Antibody recognition of a phospholipid transport system protein

The surface covered by this antibody Fv is made of several helices and their neighbouring loops, including the end of the target chain. It belongs to the phospholipid transport system transporter-binding protein of Gammaproteobacteria.

Target sequence: MSERFTLEHRSDTQARVCGRIDVDNAARALAAGEPLSVARGRLEIDLKDLQSADSVTLAVLLAWSARARRSGGELVYRDVSPRLRSIAHLSDAEGLLGIESRDN

Starting heavy and light variable domains: VH: EVQLVQSGAEVKKPGSSVKVSCKASGGSFSNSMISWVRQAPGQGLEWMGGIIVIIDKTNYAQKFQGRVTITADESTSTAYMELSSLRSEDTAVYYCARKVGGLRGAYIWGQGTLVTVSS VL: NFMLTQPHSVSESPGKTVTISCTRSSGDIRDDQIYWYQQRPGSAPTTVIYRNTNRLSGVPDRFSGSIDSSSNSASLTISGLKTEDEADYYCQSTEVFRFKMVFGGGTKLTVL

Predicted starting complex, target first:
Amino acid sequence: MSERFTLEHRSDTQARVCGRIDVDNAARALAAGEPLSVARGRLEIDLKDLQSADSVTLAVLLAWSARARRSGGELVYRDVSPRLRSIAHLSDAEGLLGIESRDN
Amino acid sequence: EVQLVQSGAEVKKPGSSVKVSCKASGGSFSNSMISWVRQAPGQGLEWMGGIIVIIDKTNYAQKFQGRVTITADESTSTAYMELSSLRSEDTAVYYCARKVGGLRGAYIWGQGTLVTVSS
Amino acid sequence: NFMLTQPHSVSESPGKTVTISCTRSSGDIRDDQIYWYQQRPGSAPTTVIYRNTNRLSGVPDRFSGSIDSSSNSASLTISGLKTEDEADYYCQSTEVFRFKMVFGGGTKLTVL
């Protein structure tokens, strides 16, 4: 069984993702991100406890970000793992993901 | 400096397979995306597929799905593209192109490998 | 699922300025990064511009890239044209989820 992931709202401007996103729970992960799209303004998403760092995980994070932008908001991901940053960079996804640059 | 050196030209019969190598130097090989692009005589550039090495994730153009296999060998810093069931319309120059993570994000191209498919 | 359209050919005299366009068929040109490659006859492509506007090291500053959101296009501009600039030029973008390279059809630049 795949481990569950959780999405915790910490405040009106902060949320946190824990656990793993995979092919088995991707549809639920996409649906779980729906509340993120109703916020207007900037919402910070802490990824420190996100255990997964693959293309499925990236796709979910991008989908959440895109949905929020369509609603007039913006997601800013924080504490992105080195592996996930690398995949995002190689895929030209850093800007779409809202990651603050840490080049050099 | 980042460089890509490809294997030499090949002449193949229809129905056979070809495997082209792309040896990388410079930068972290595992922190690379390697794409394969071909160019038929007098034609433009056509993406075939690619690999993100660190996660071993491949994707292929629909046109080549089922005929192309892209792999990477980290111990030799070499990527491979194998194309099966060759036809005359597969005659082209085959390029690898590499993007290294954490750097400028520019692609560096191999010198190309001519594959000629004829009876 | 988008295409990049380039003019088939452009020409201009030495010392003049040429602009090669790259128009995106659907979606927003700003959503993805644009790359420009130069290919001389018989040679491999080489990167001129990466990530919209950045020149690769060693590329003369007379080469520049730009984005125009109103026309949904990118442009490569070459000022002070030299005969050595005669080549094919390709724009390229990335379909992010699949790290798929999407190429324009290429533009043959002739320096008369």
């Amino acid at each position: 069984m795949s481990e569950r992931f959780t999405l915790e709202h910490r405040s009106d401007t902060q949320a946190r993702v824990c656990g793993r996103i995979d092919v088995d729970n991707a549809a639920r992960a996409l649906a779980a991100g729906e509340p993120l799209s109703v916020a207007r303004g900037r919402l910070e998403i802490d990824l420190k406890d996100l255990q997964s760092a693959d293309s499925v995980t990236l796709a979910v994070l991008l989908a959440w970000s895109a949905r929020a932008r369509r609603s007039g908001g913006e997601l800013v991901y924080r504490d992105v793992s080195p592996r996930l940053r690398s995949i995002a960079h190689l895929s030209d996804a850093e800007g779409l993901l809202g990651i603050e640059s840490r080049d050099n | 400096e980042v460089q890509l050196v490809q294997s030499g030209a090949e002449v193949k019969k229809p129905g056979s397979s070809v495997k082209v190598s792309c040896k990388a130097s410079g930068g972290s090989f595992s922190n690379s995306m390697i794409s394969w692009v071909r160019q038929a005589p007098g034609q433009g550039l056509e993406w075939m597929g690619g690999i993100i090495v660190i996660i071993d994730k491949t994707n292929y153009a629909q046109k080549f799905q089922g005929r192309v296999t892209i792999t990477a060998d980290e111990s030799t810093s070499t990527a491979y593209m194998e194309l099966s069931s060759l036809r005359s319309e597969d005659t082209a120059v085959y390029y690898c192109a590499r993007k290294v993570g954490g750097l400028r994000g520019a692609y560096i191209w191999g010198q190309g490998t001519l594959v000629t498919v004829s009876s | 699922n988008f295409m990049l359209t380039q003019p088939h050919s452009v020409s201009e005299s030495p010392g003049k300025t040429v602009t090669i366009s790259c128009t995106r068929s659907s979606g927003d040109i700003r959503d993805d990064q644009i790359y420009w490659y130069q290919q001389r006859p018989g040679s491999a492509p080489t990167t001129v511009i990466y990530r919209n506007t950045n020149r690769l090291s060693g590329v003369p500053d007379r080469f520049s890239g730009s984005i125009d959101s109103s026309s949904n296009s990118a442009s490569l501009t070459i000022s002070g044209l030299k005969t050595e600039d005669e080549a094919d030029y390709y724009c390229q973008s990335t379909e992010v989820f699949r790290f798929k390279m999407v190429f324009g059809g290429g533009t043959k630049l002739t320096v008369l």

Numbering is sequential along each chain and follows no antibody scheme. Every structure and outcome here is computed, with nothing measured in a laboratory. Each variant is made from the running best and compared with it, beginning with the starting design, which cannot be placed on the target with confidence.

As a result of heavy V100F and light Y35K, predicted affinity decreases. The first mutation enlarges a hydrophobic side chain in CDR-H3, and the second replaces an aromatic ring in CDR-L1 with a flexible cation. Neither design has a dependable position on the target, so contacts cannot explain the difference. The starting design remains the running best.

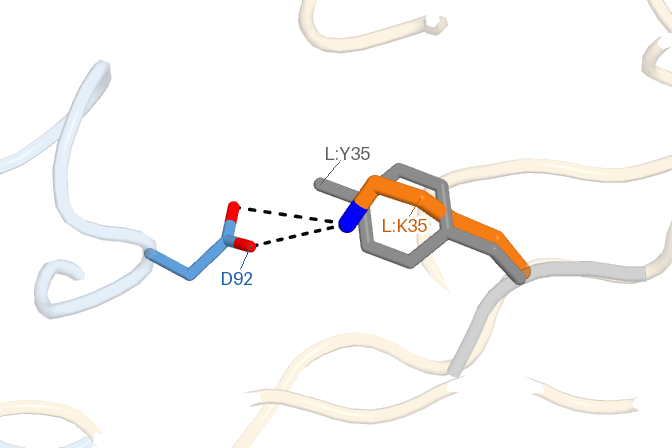
An overlay shows light Y35K near target D92, with the old side chain gray, the new one orange and the target blue. These views use one predicted model apiece and draw its polar contacts as dashes; the text follows the consensus of the predictions, so the two can differ.

For the light D31Y variant, the predicted binding affinity improves greatly. No partners could be assigned to the aspartate, but the complex now takes a definite shape, with this CDR-L1 tyrosine lying against target R69, G95 and L96. A broad ring probably suits the patch because it can cover the backbone exposed at a glycine while reaching the arginine and leucine side chains. Light D31Y is carried forward.

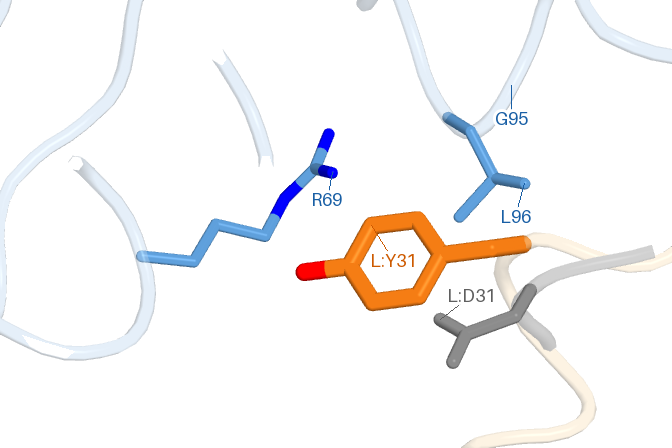
Light D31Y is overlaid beside target R69, G95 and L96.

For the variant with heavy G105V and light V96A, the interface is predicted to bind far worse. In the running best, heavy G105 only grazes target H89, while light V96 in CDR-L3 nestles against target L62, A93 and L96. The variant has no reliable placement. Alanine may underfill that hydrophobic patch, or the new heavy-chain valine may strain CDR-H3, but the two effects cannot be separated. Neither mutation is kept.

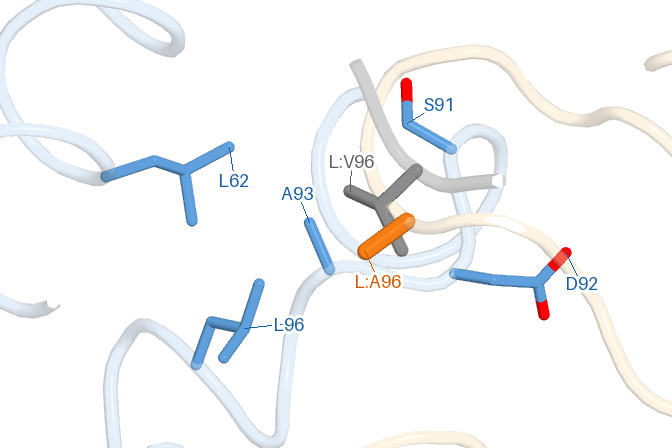
Light V96A is shown with target L62, S91, D92, A93 and L96.

If heavy S32P, light Y31L and light F97L are made, the antibody is expected to bind far worse. Beforehand, heavy S32 brushes target L90, light Y31 covers target R69, G95 and L96, and light F97 rests on target A59. Afterwards the binding geometry is uncertain. Loss of the tyrosine ring is a plausible cause, although proline could also distort CDR-H1 and the change at light 97 may contribute. The running best stands.

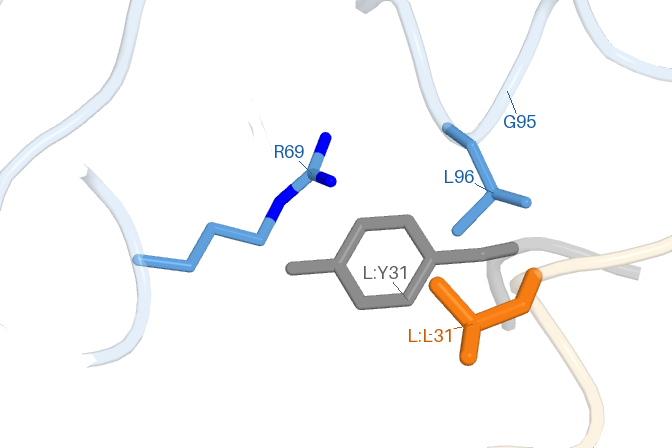
Light Y31L is overlaid beside target R69, G95 and L96.

Owing to light Y31N and light F97Y, the modelled complex weakens sharply. A short amide replaces the ring that lay on target R69, G95 and L96, and a hydroxyl is added to the ring beside target A59. Both mutations bring more polarity to packing sites, which may be the difficulty, but the new arrangement is too uncertain to show contacts. Both are set aside.

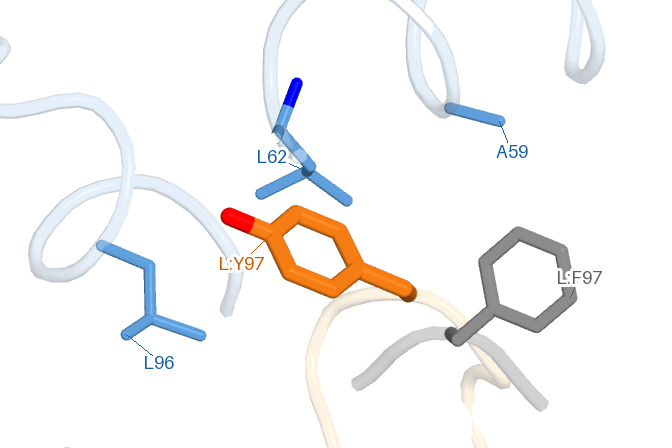
An overlay places light F97Y by target A59, L62 and L96.

As a result of light Y35L, computed affinity falls steeply. The tyrosine leans on target D92 and forms a hydrogen bond with it, whereas the leucine variant finds no well-defined position on the target. Since the mutation is made alone, the loss belongs to this site. Leucine is shorter and has no side-chain donor, so it probably leaves the carboxylate short of a partner. Light Y35 is retained.

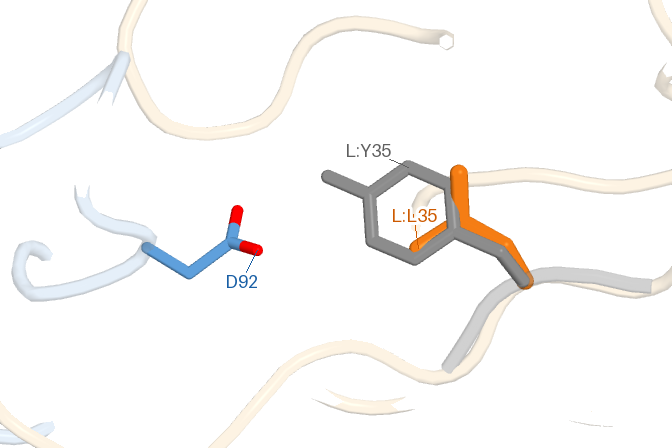
Light Y35L is overlaid next to target D92.

For the variant with heavy L103S and light F97I, the predicted binding affinity improves. Heavy L103 made only glancing contact with target H89 and D103, while the serine makes a backbone hydrogen bond to H89. Light I97 rests on target L62, where the phenylalanine had met A59. Elsewhere, heavy K99 settles against target H89, and light R51 loses its hydrogen bond to target S101. The smaller side chains may let the loops seat more closely, though neither can take the credit alone. Both enter the running best.

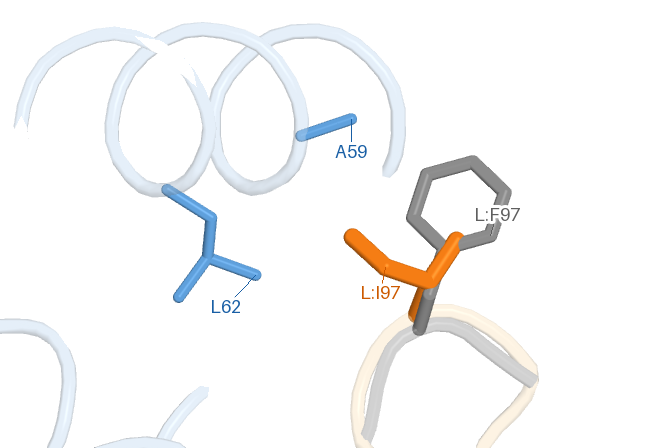
Light F97I is shown with target A59 and L62.

For the variant with heavy G101N and heavy G105L, the modelled interface binds about as well as before. Heavy G101 skimmed target S86, H89 and L90, and heavy G105 skimmed H89. The asparagine now presses against S86 and L90 and hydrogen bonds to the backbone and side chain of S86, while the leucine covers H89. Light Q33 also gains contact with target E94. Heavy K99, however, lets go of target H89 and moves its hydrogen bond to the backbone of L90. Gains and losses may cancel, and the mutations are not adopted.

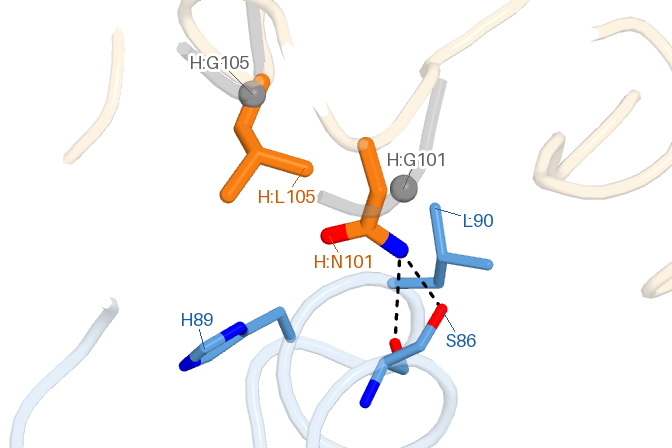
Heavy G101N and G105L appear with target S86, H89 and L90.

If heavy R104N is made, the antibody is predicted to bind about equally well. The arginine only just reaches target H89, and the asparagine is in similarly faint contact with target H89 and D103. This CDR-H3 position seems to lie at the rim of the interface, where a long, charged side chain adds little. The running best keeps its arginine.

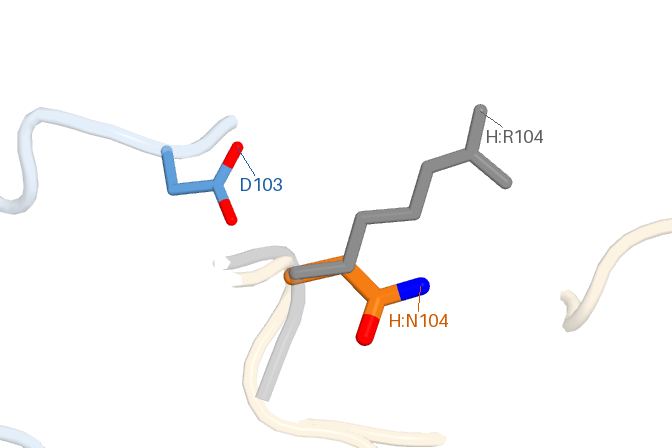
Heavy R104N is shown near target D103.

Owing to heavy I55V, heavy S103R and light Y31E, the predicted complex becomes much weaker. The running best has heavy I55 of CDR-H2 on target I87, heavy S103 bonded through backbone to target H89, and light Y31 across target R69, G95 and L96. No contacts can be trusted in the variant. Glutamate returns an acid to light 31, as in the poorly placed starting design, which makes it a likely contributor, but the heavy-chain mutations may matter too. None is kept.

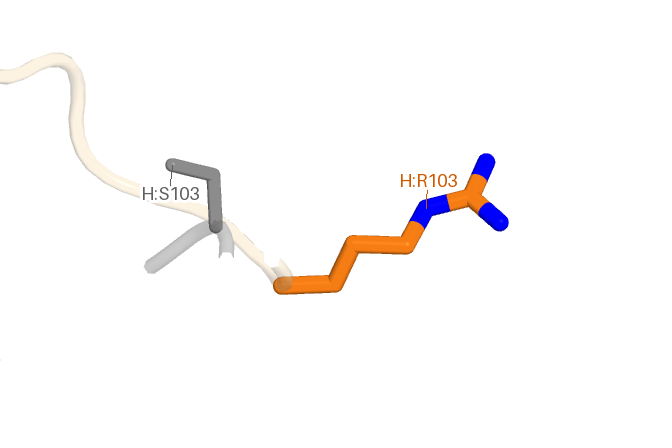
Heavy S103R is shown in an overlay, with no target residue close enough to draw.

As a result of heavy S32E, heavy R104K and light Y35R, predicted affinity decreases. The heavy-chain positions stay marginal, with 32 beside target L90 and 104 beside target H89 and now D103. Light R35 forms a salt bridge with target D92 in place of the tyrosine's hydrogen bond and packing. Heavy K99 gains a hydrogen bond to the backbone of target L90 but no longer lies against H89. The hydrogen bond from heavy N31 to target S86 disappears, as does the salt bridge from light R51 to target E94. The new charge pair apparently does not repay these losses, and the running best is unchanged.

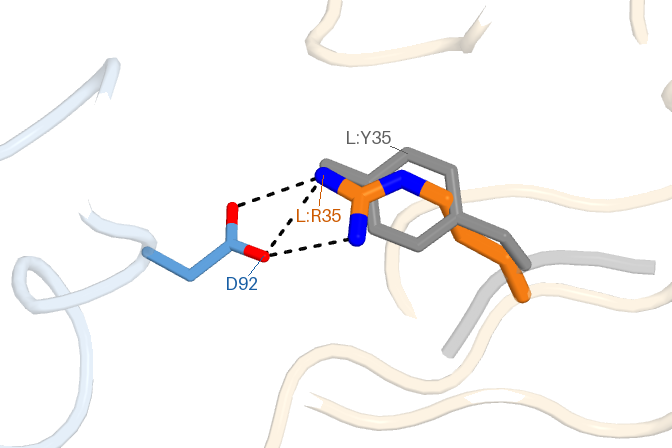
Light Y35R is shown with target D92.

For the variant with heavy M33Y, heavy K99W and light V96Y, the computed binding affinity declines severely. Heavy M33 had rested on target L90, and light V96 on target L62, A93 and L96. Heavy K99 had run along target H89 and L90, hydrogen bonding to the H89 backbone and forming a salt bridge with D92. With aromatic rings at these sites, the antibody has no convincing placement. Crowding and loss of the lysine's charge are both reasonable explanations. The variant is discarded.

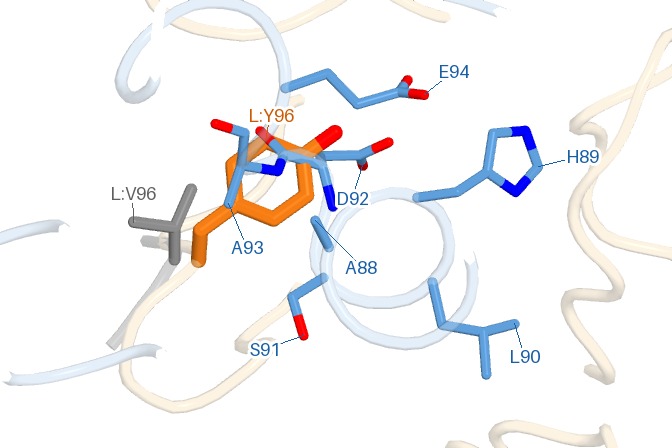
Light V96Y is overlaid beside the target stretch from A88 to E94.

For the variant with heavy I55D and light T94K, the interface is expected to bind worse. Heavy 55 gives up hydrophobic contact with target I87 for a salt bridge to target R83 and hydrogen bonds to the backbone and side chain of target S55, but it also lies against the like charge of target D54. Light T94 had touched and hydrogen bonded to target D92. The lysine forms a salt bridge there, leans on target S91 and D92, and bonds to the backbone of L90. Light R51 loses its salt bridge to target E94. Repulsion and the cost of stripping water from new charges may outweigh the added bonds. Neither mutation is retained.

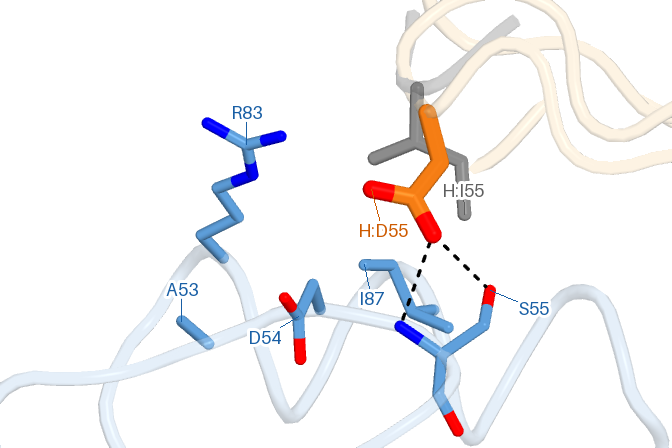
Heavy I55D is shown among target A53, D54, S55, R83 and I87.

If heavy G101Y, heavy R104N and light D32Y are made, the antibody is predicted to bind better. Where the glycine scarcely reached target S86, H89 and L90, heavy Y101 lies against these residues and R85. Light D32 had no consistent partner, whereas light Y32 rests on target L96. Heavy 104 merely exchanges a faint contact with target H89 for one with D103. Because heavy R104N made little difference alone, the gain probably comes from one or both tyrosines covering more helical surface. All three mutations are carried forward.

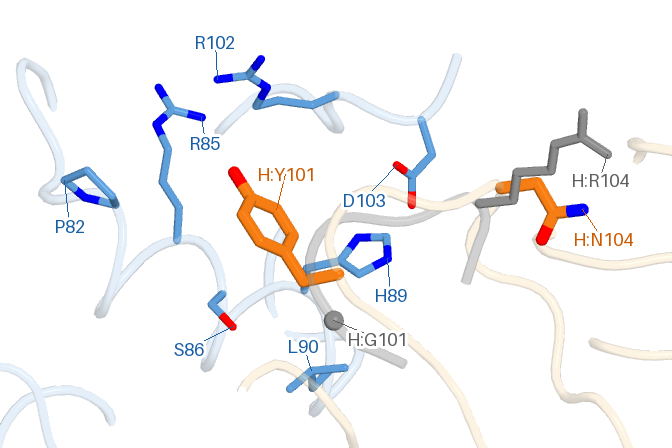
Heavy G101Y and R104N appear with target P82, R85, S86, H89, L90, R102 and D103.

Owing to heavy K99Y, light Q33R and light R51M, the modelled complex weakens greatly. In the running best, heavy K99 pairs with target D92 and holds H89 and L90, light Q33 flanks D92, and light R51 again hydrogen bonds to target S101. The variant's position on the target is unresolved. Tyrosine cannot supply the lysine's salt bridge and methionine cannot donate the arginine's hydrogen bond, though no single cause is isolated. The mutations are dropped.

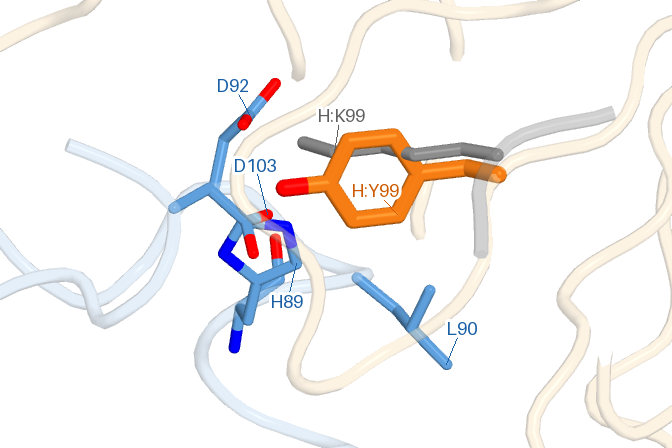
Heavy K99Y is overlaid by target H89, L90, D92 and D103.

The best design overall carries heavy G101Y, L103S and R104N with light D31Y, D32Y and F97I. It is predicted to bind far better than the start, through a confidently modelled interface.

Final sequences: VH: EVQLVQSGAEVKKPGSSVKVSCKASGGSFSNSMISWVRQAPGQGLEWMGGIIVIIDKTNYAQKFQGRVTITADESTSTAYMELSSLRSEDTAVYYCARKVYGSNGAYIWGQGTLVTVSS VL: NFMLTQPHSVSESPGKTVTISCTRSSGDIRYYQIYWYQQRPGSAPTTVIYRNTNRLSGVPDRFSGSIDSSSNSASLTISGLKTEDEADYYCQSTEVIRFKMVFGGGTKLTVL

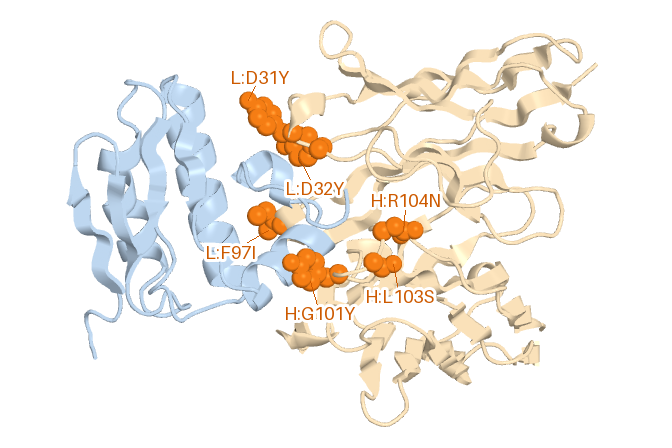
The whole final complex shows the target in pale blue and the antibody in pale orange, with side chains that differ from the start as orange spheres.

The predictions favor a binder that surrounds target D92 with polar partners and covers the helices on either side with aromatic and aliphatic groups. At the aspartate, heavy K99 supplies the positive charge, light Y35 and T94 supply hydrogen bonds, and light Q33 sits alongside. The firmest evidence, from single mutations, supports tyrosine at light 35 and at light 31, where it spans target R69, G95 and L96.

With less certainty, the predictions favor tyrosines at heavy 101, over target R85, S86, H89 and L90, and at light 32, on target L96, together with a small residue at heavy 103. Moderately sized hydrophobic side chains complete the final fit: heavy M33 on target L90, heavy I55 on target I87, light V96 on target A93 and L96, and light I97, now on target A59. Heavy 104 accepts arginine or asparagine.

The changes to avoid, mostly seen in combination, are removing the ring at light 31 or 35, replacing heavy K99 with an aromatic residue, and shrinking or enlarging light V96. Variants with extra cations around target D92, or an acid beside target D54, are also predicted to bind worse, even when they form new salt bridges.